Mutants of a minibinder designed against a Pelistega SCO family protein

The target is an SCO family protein from Pelistega.

Target sequence: MMKRFVLWLGLFLCLNGSSYAKLHGSSIEGTSLGRAWTAINTKGQVLSAEQMRGKLSLYFFGFTQCPDVCPTTLLSLSEMLTLLDEGEREQVRVVLVSIDPERDTPEILKAYLANFGADFEGLTGSSAQIKQLATSFKVFYRKTPLKNGTYTMEHSANLFLLDKKGNAKLFYYGDVKPESLASDIKTLLND

Starting binder sequence: SLELIIMLKIALKLRKKLKKKLKKLKKKLKKYYKIRKEYFKKSKDYKKIQRKIFETLVEIDATSNRIKMTEAFIKLVEKEIVEEMIEEANQ

All structures and binding outcomes described here come from computation, not measurement.

The first mutant combines R51T, F54Y and L57F in the binder's second helix. In the starting design, R51 rests against target Y173, F54 against target K138, F160 and F171, and L57 against target K138. The mutant is a poorer predicted binder, so the starting design remains the parent. The model cannot place it reliably on the target. A tyrosine hydroxyl may suit the largely nonpolar site around position 54 poorly, though any of the mutations could be responsible.

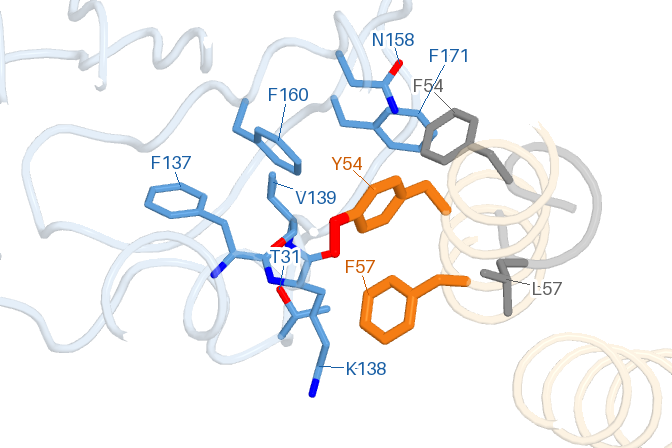
F54Y and L57F near target K138, F160 and F171, with old side chains gray, new ones orange and target residues blue. Throughout, dashed lines are the polar contacts of just the one model drawn; the discussion ignores those that don't recur across predictions.

A62Y and V82A also lie in helix 2, where A62 grazes target E29, G30 and T31 and V82 makes no lasting contact. The predicted effect is positive, and both mutations are kept. Y62 lies against target G30, while binder K41 gains contact with target R142 and binder D61 with target L33. Glycine leaves its backbone exposed, plausibly offering a surface for the aromatic ring, but A62Y is not tested alone.

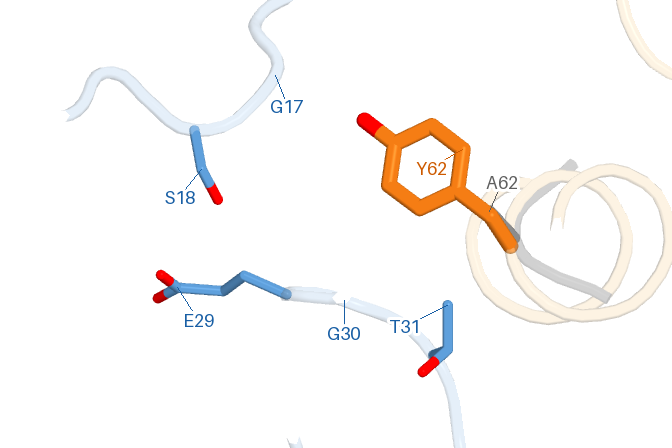
A62Y beside target E29, G30 and T31.

The next mutant pairs A11L in helix 1 with K48E in helix 2. A11 only brushes target L11, and K48 has no regular partner. This mutant is more likely to bind, by the model, and becomes the parent. The new leucine meets target L11 and C14, perhaps filling a hydrophobic gap. Elsewhere, binder R36 and F40 settle against target F140, F40 replaces binder K41 on target R142, and binder K42 loses its salt bridge to target E154, so the gain may have several sources.

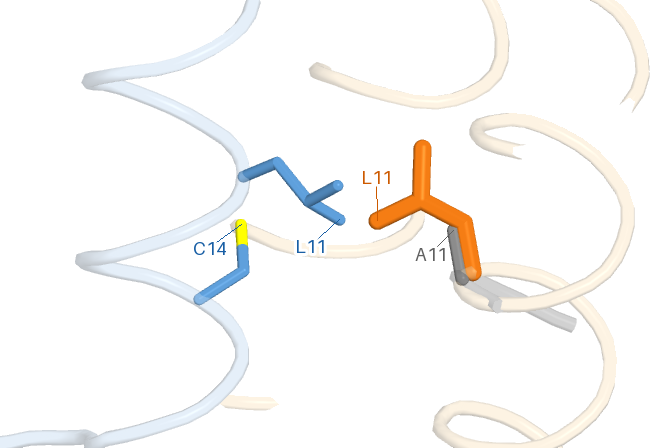
Binder A11L with target L11 and C14.

Q50N and E55V alter helix 2, where Q50 leans on target F140 and E55 hydrogen-bonds to target Y173. The predicted effect is negative, and the parent stays. N50 loses its contact, V55 scarcely reaches Y173, and binder R36 and F40 leave the target as K41 and K42 return to it. Both new side chains are shorter, and valine's cannot hydrogen-bond, which probably loosens this region.

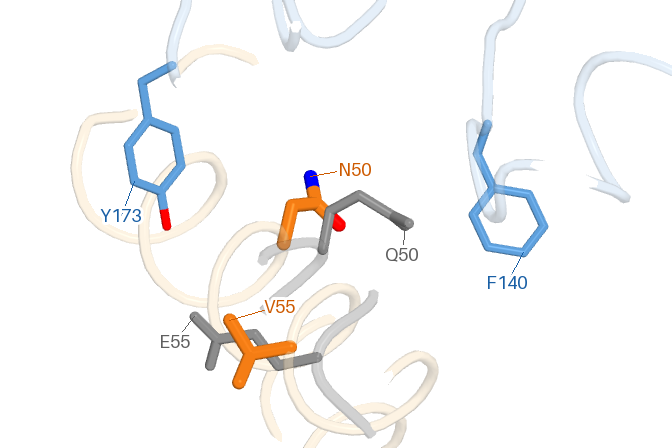
Q50N and E55V with target F140 and Y173.

R51Q, R66M and L76I follow in the same helix. R51 touches target Y173, R66 hydrogen-bonds to the backbone of target C14, and L76 has no consistent contact in this parent. Predicted binding is about the same, and the mutations are not kept. Q51 stays on Y173 and adds a hydrogen bond to target N158, M66 trades its hydrogen bond for packing against C14, and I76 grazes target L7. Gains and losses may cancel.

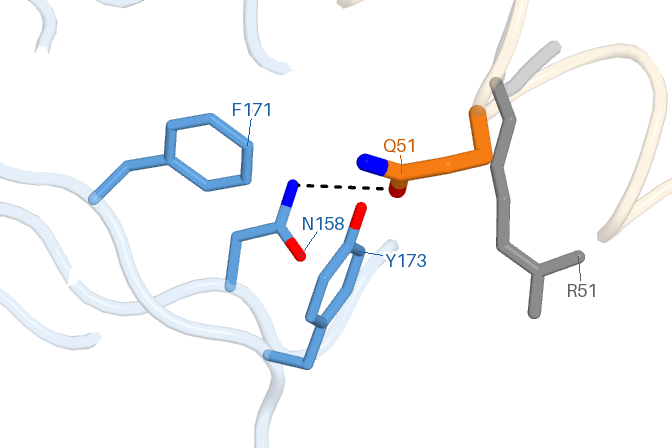
R51Q with target N158, F171 and Y173.

R51Q is next paired with F73M, which replaces a helix 2 ring lying across target L7, G10, L11 and C14. The predicted effect is neutral, leaving the parent in place. Q51 again bonds to target N158, and M73 retains all of the ring's partners except L11. Flexible, hydrophobic methionine appears to be an adequate substitute.

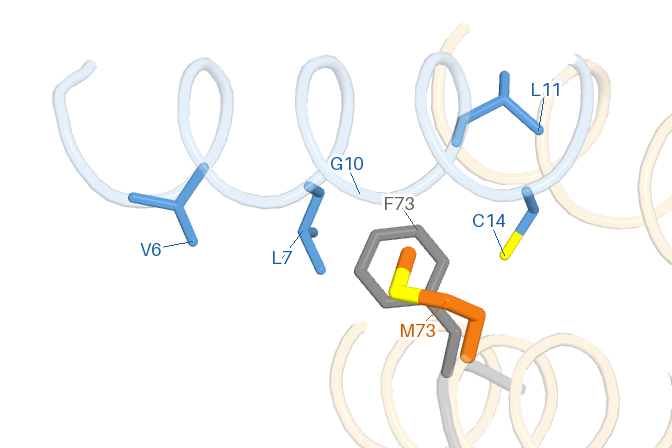
F73M against target L7, G10, L11 and C14.

Another mutant joins R51Q to K68E, at a helix 2 position that does not engage the target. It is about as likely to bind as the parent, by the model, and is set aside. E68 remains free, binder V58 picks up target I28, and Q51 bonds to target N158. That hydrogen bond seems to offer little net advantage over arginine.

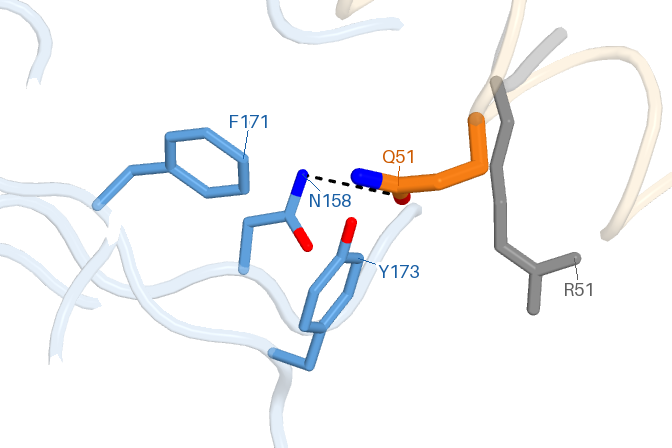
R51Q beside target N158 and Y173.

M7V, L57E and Y62T span both helices. Binder M7 contacts target L7 and W8, L57 contacts target K138, and Y62 covers target G30. The result is a far poorer predicted binder and is discarded. With no dependable model of the complex, the cause is uncertain. Valine and threonine offer less surface and are less favorable in helices, while glutamate removes hydrophobic packing, even though its charge complements K138.

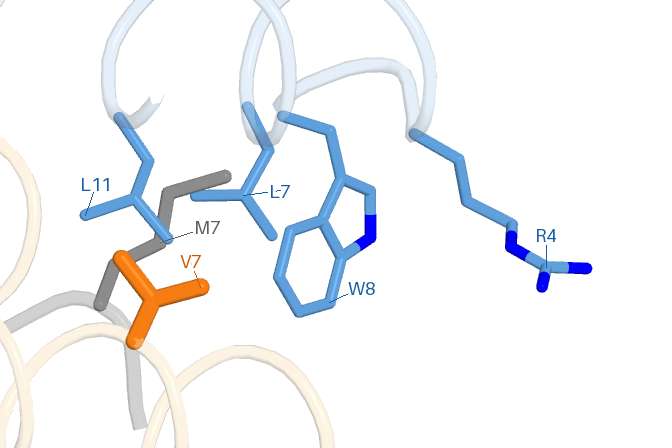
Binder M7V near target L7, W8 and L11.

L4W, F54D and M69V come next. L4, in helix 1, lightly touches target L7; F54 sits among target K138, F160 and F171; and M69, in helix 2, meets target C14. The predicted effect is strongly negative, and the parent is retained. No reliable binding arrangement emerges. Placing charged aspartate against two phenylalanines is a likely cost, although the other mutations may contribute.

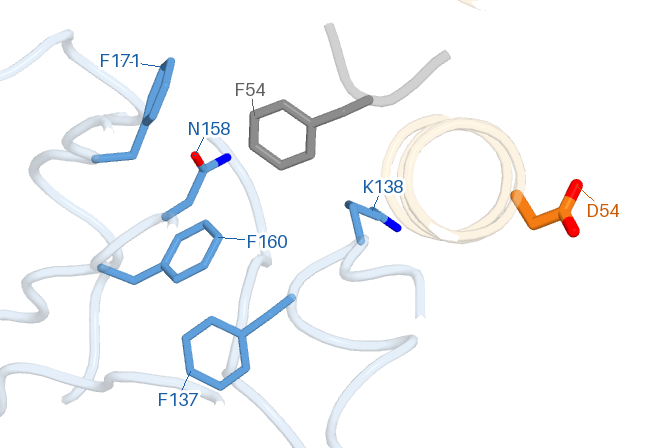
F54D, with the mutant overlaid on the parent's pose, near target K138, F160 and F171.

M7L and Y46S are then combined with R51Q. Binder M7 touches target L7 and W8, and R51 touches target Y173. Y46, in the loop between the helices, contacts target F140, R142 and E154 and hydrogen-bonds to the last. The mutant is a better predicted binder, and all three mutations carry forward. Binder L7 keeps methionine's partners and adds target L11, S46 retains only the bond to E154, and Q51 adds its bond to target N158. Because the earlier R51Q mutants are neutral, a closer leucine fit or the smaller loop residue is the likelier cause, but neither is isolated.

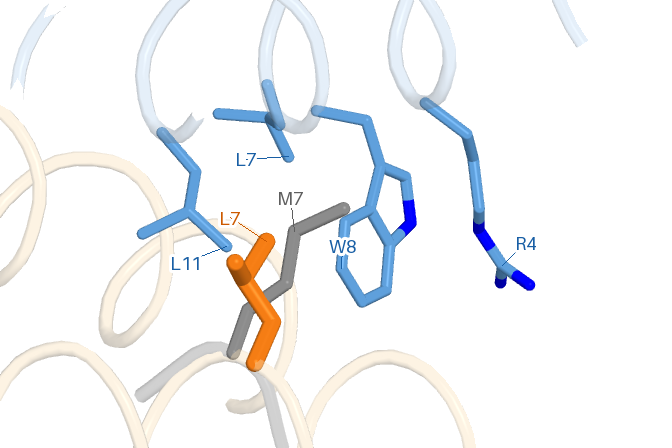
Binder M7L with target L7, W8 and L11.

V58F and T70L enlarge two helix 2 residues. V58 nestles against target I28 and L33, whereas T70 just reaches target C14. By the model, this mutant is much less likely to bind, and it is dropped. F58 keeps I28 but contacts target T31 instead of L33, and L70 finds no stable partner. The ring may be too bulky for the space valine occupies, though T70L cannot be excluded.

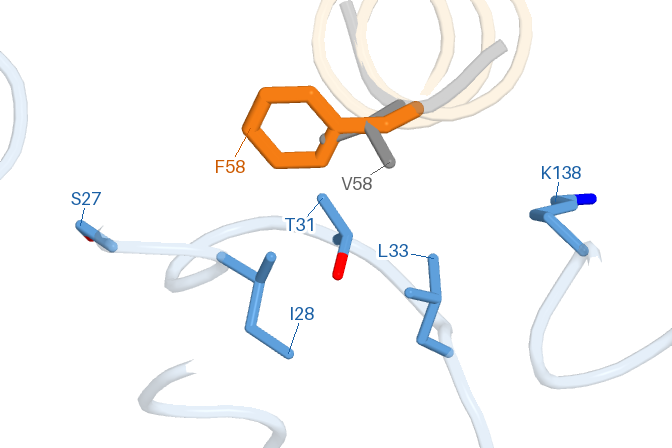
V58F among target I28, T31 and L33.

K9I and K13I in helix 1 accompany S43D in the loop, all at positions without persistent target contact. Predicted binding is essentially unchanged, as is the parent. The new residues also leave the target alone, presumably giving the added hydrophobic surface nothing to act on.

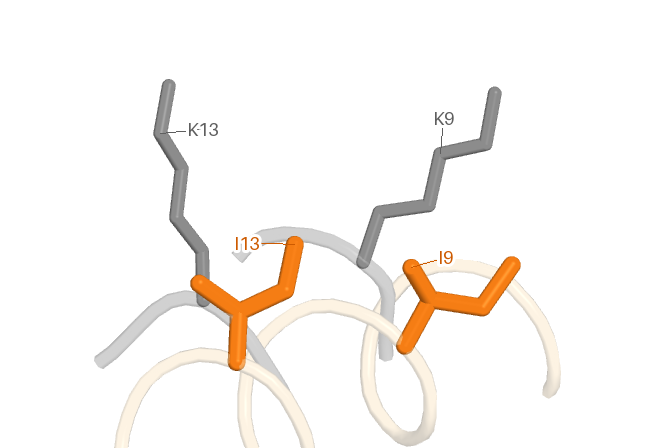
K9I and K13I, with no target residue near enough to draw.

Q51V, D61E and Y62R change helix 2. Q51 engages target N158 and Y173, and Y62 lies on target G30. D61 fits against target T31, S32 and K138, with a hydrogen bond to the S32 backbone and a salt bridge to K138. The predicted effect is large and negative, so the parent stands. V51 loses the N158 bond, although E61 preserves aspartate's polar links and R62 bonds to the backbone of target S27 and E29. Binder L4 and V58 lose contact with target R4 and L33, respectively, and binder N65 loses its hydrogen bond to target S32. The longer side chains may form their bonds at the expense of the surrounding fit.

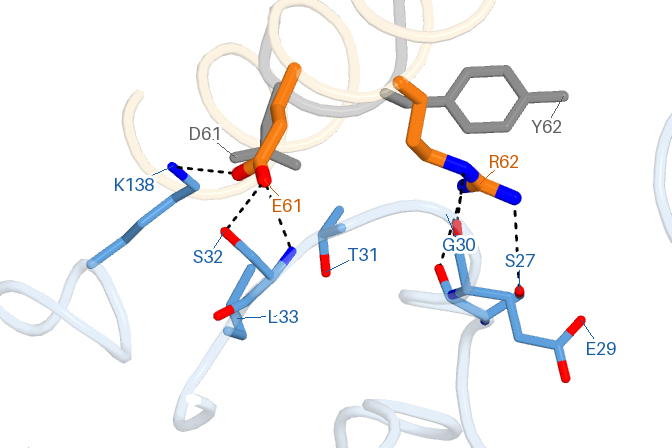
D61E and Y62R with target S27, E29, G30, S32 and K138.

S1V, I10R and L76F affect the N terminus, helix 1 and helix 2. Binder I10 rests on target L11, while S1 and L76 skim target R4 and L7, respectively. The mutant is neither a better nor a poorer predicted binder and is not adopted. None of the new residues holds a contact, the binder shifts, and its E3 lets go of target R4 and W8. The contacts do not explain why these losses are tolerated.

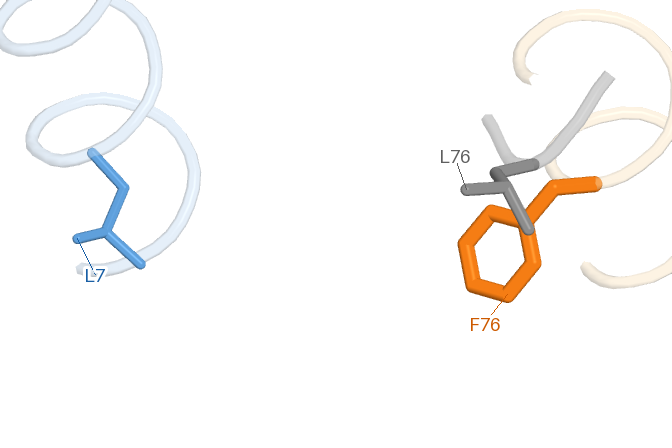
L76F near target L7.

F73M returns alongside E83R, also in helix 2. In this parent, F73 contacts target G10 and C14, and E83 brushes target K3. The predicted effect is neutral, and neither mutation is kept. M73 moves to target L9 and L13, and R83 has no steady partner. Binder M69 and V77 gain target L13 and V6, respectively, and binder E84 forms a salt bridge with target K3, possibly offsetting the loss of binder E3's links to target R4 and W8.

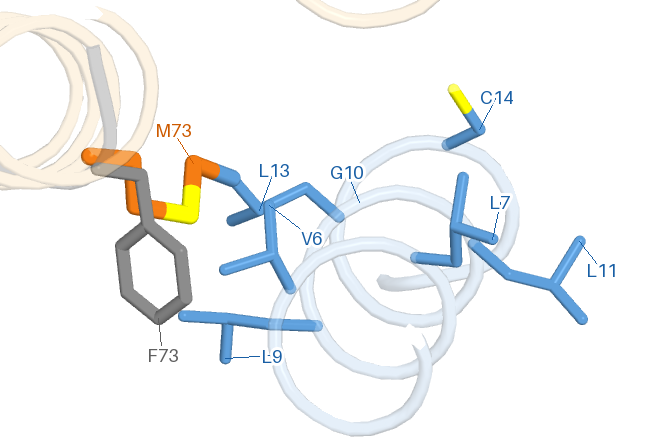
F73M with target L9, G10, L13 and C14.

The best design carries M7L, A11L, Y46S, K48E, R51Q, A62Y and V82A and is a far better predicted binder than the starting design.

Final binder sequence: SLELIILLKILLKLRKKLKKKLKKLKKKLKKYYKIRKEYFKKSKDSKEIQQKIFETLVEIDYTSNRIKMTEAFIKLVEKEIAEEMIEEANQ

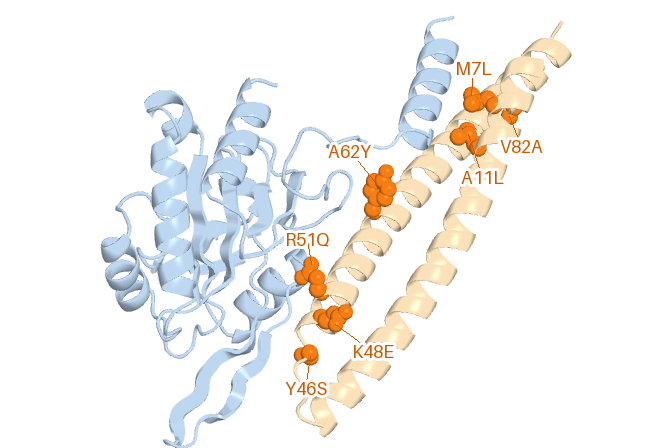
The final complex, with the target pale blue, the binder pale orange and the mutated side chains as orange spheres.

The predictions favor a hydrophobic face against the target's N-terminal helix, with leucines at binder positions 7, 11 and 14 and phenylalanine or methionine at 73. Along helix 2, they favor F54 against target F160 and F171, L57 against target K138, and compact V58 against target I28 and L33. The target loop from G30 to S32 is best met by binder D61, Y62 and N65, with D61 also pairing with target K138. Nearby, binder S46, Q51 and E55 supply hydrogen bonds to target E154, N158 and Y173, respectively, while binder R36, F40 and Q50 cover target F140.

The model disfavors mutants that put negative charge at 54 or 57, bulk at 58, longer charged side chains at 61 and 62, or shorter side chains at 50 and 55, and it gives no reward for isoleucines at 9 and 13. Because every mutant changes several residues, these preferences are inferences from combinations.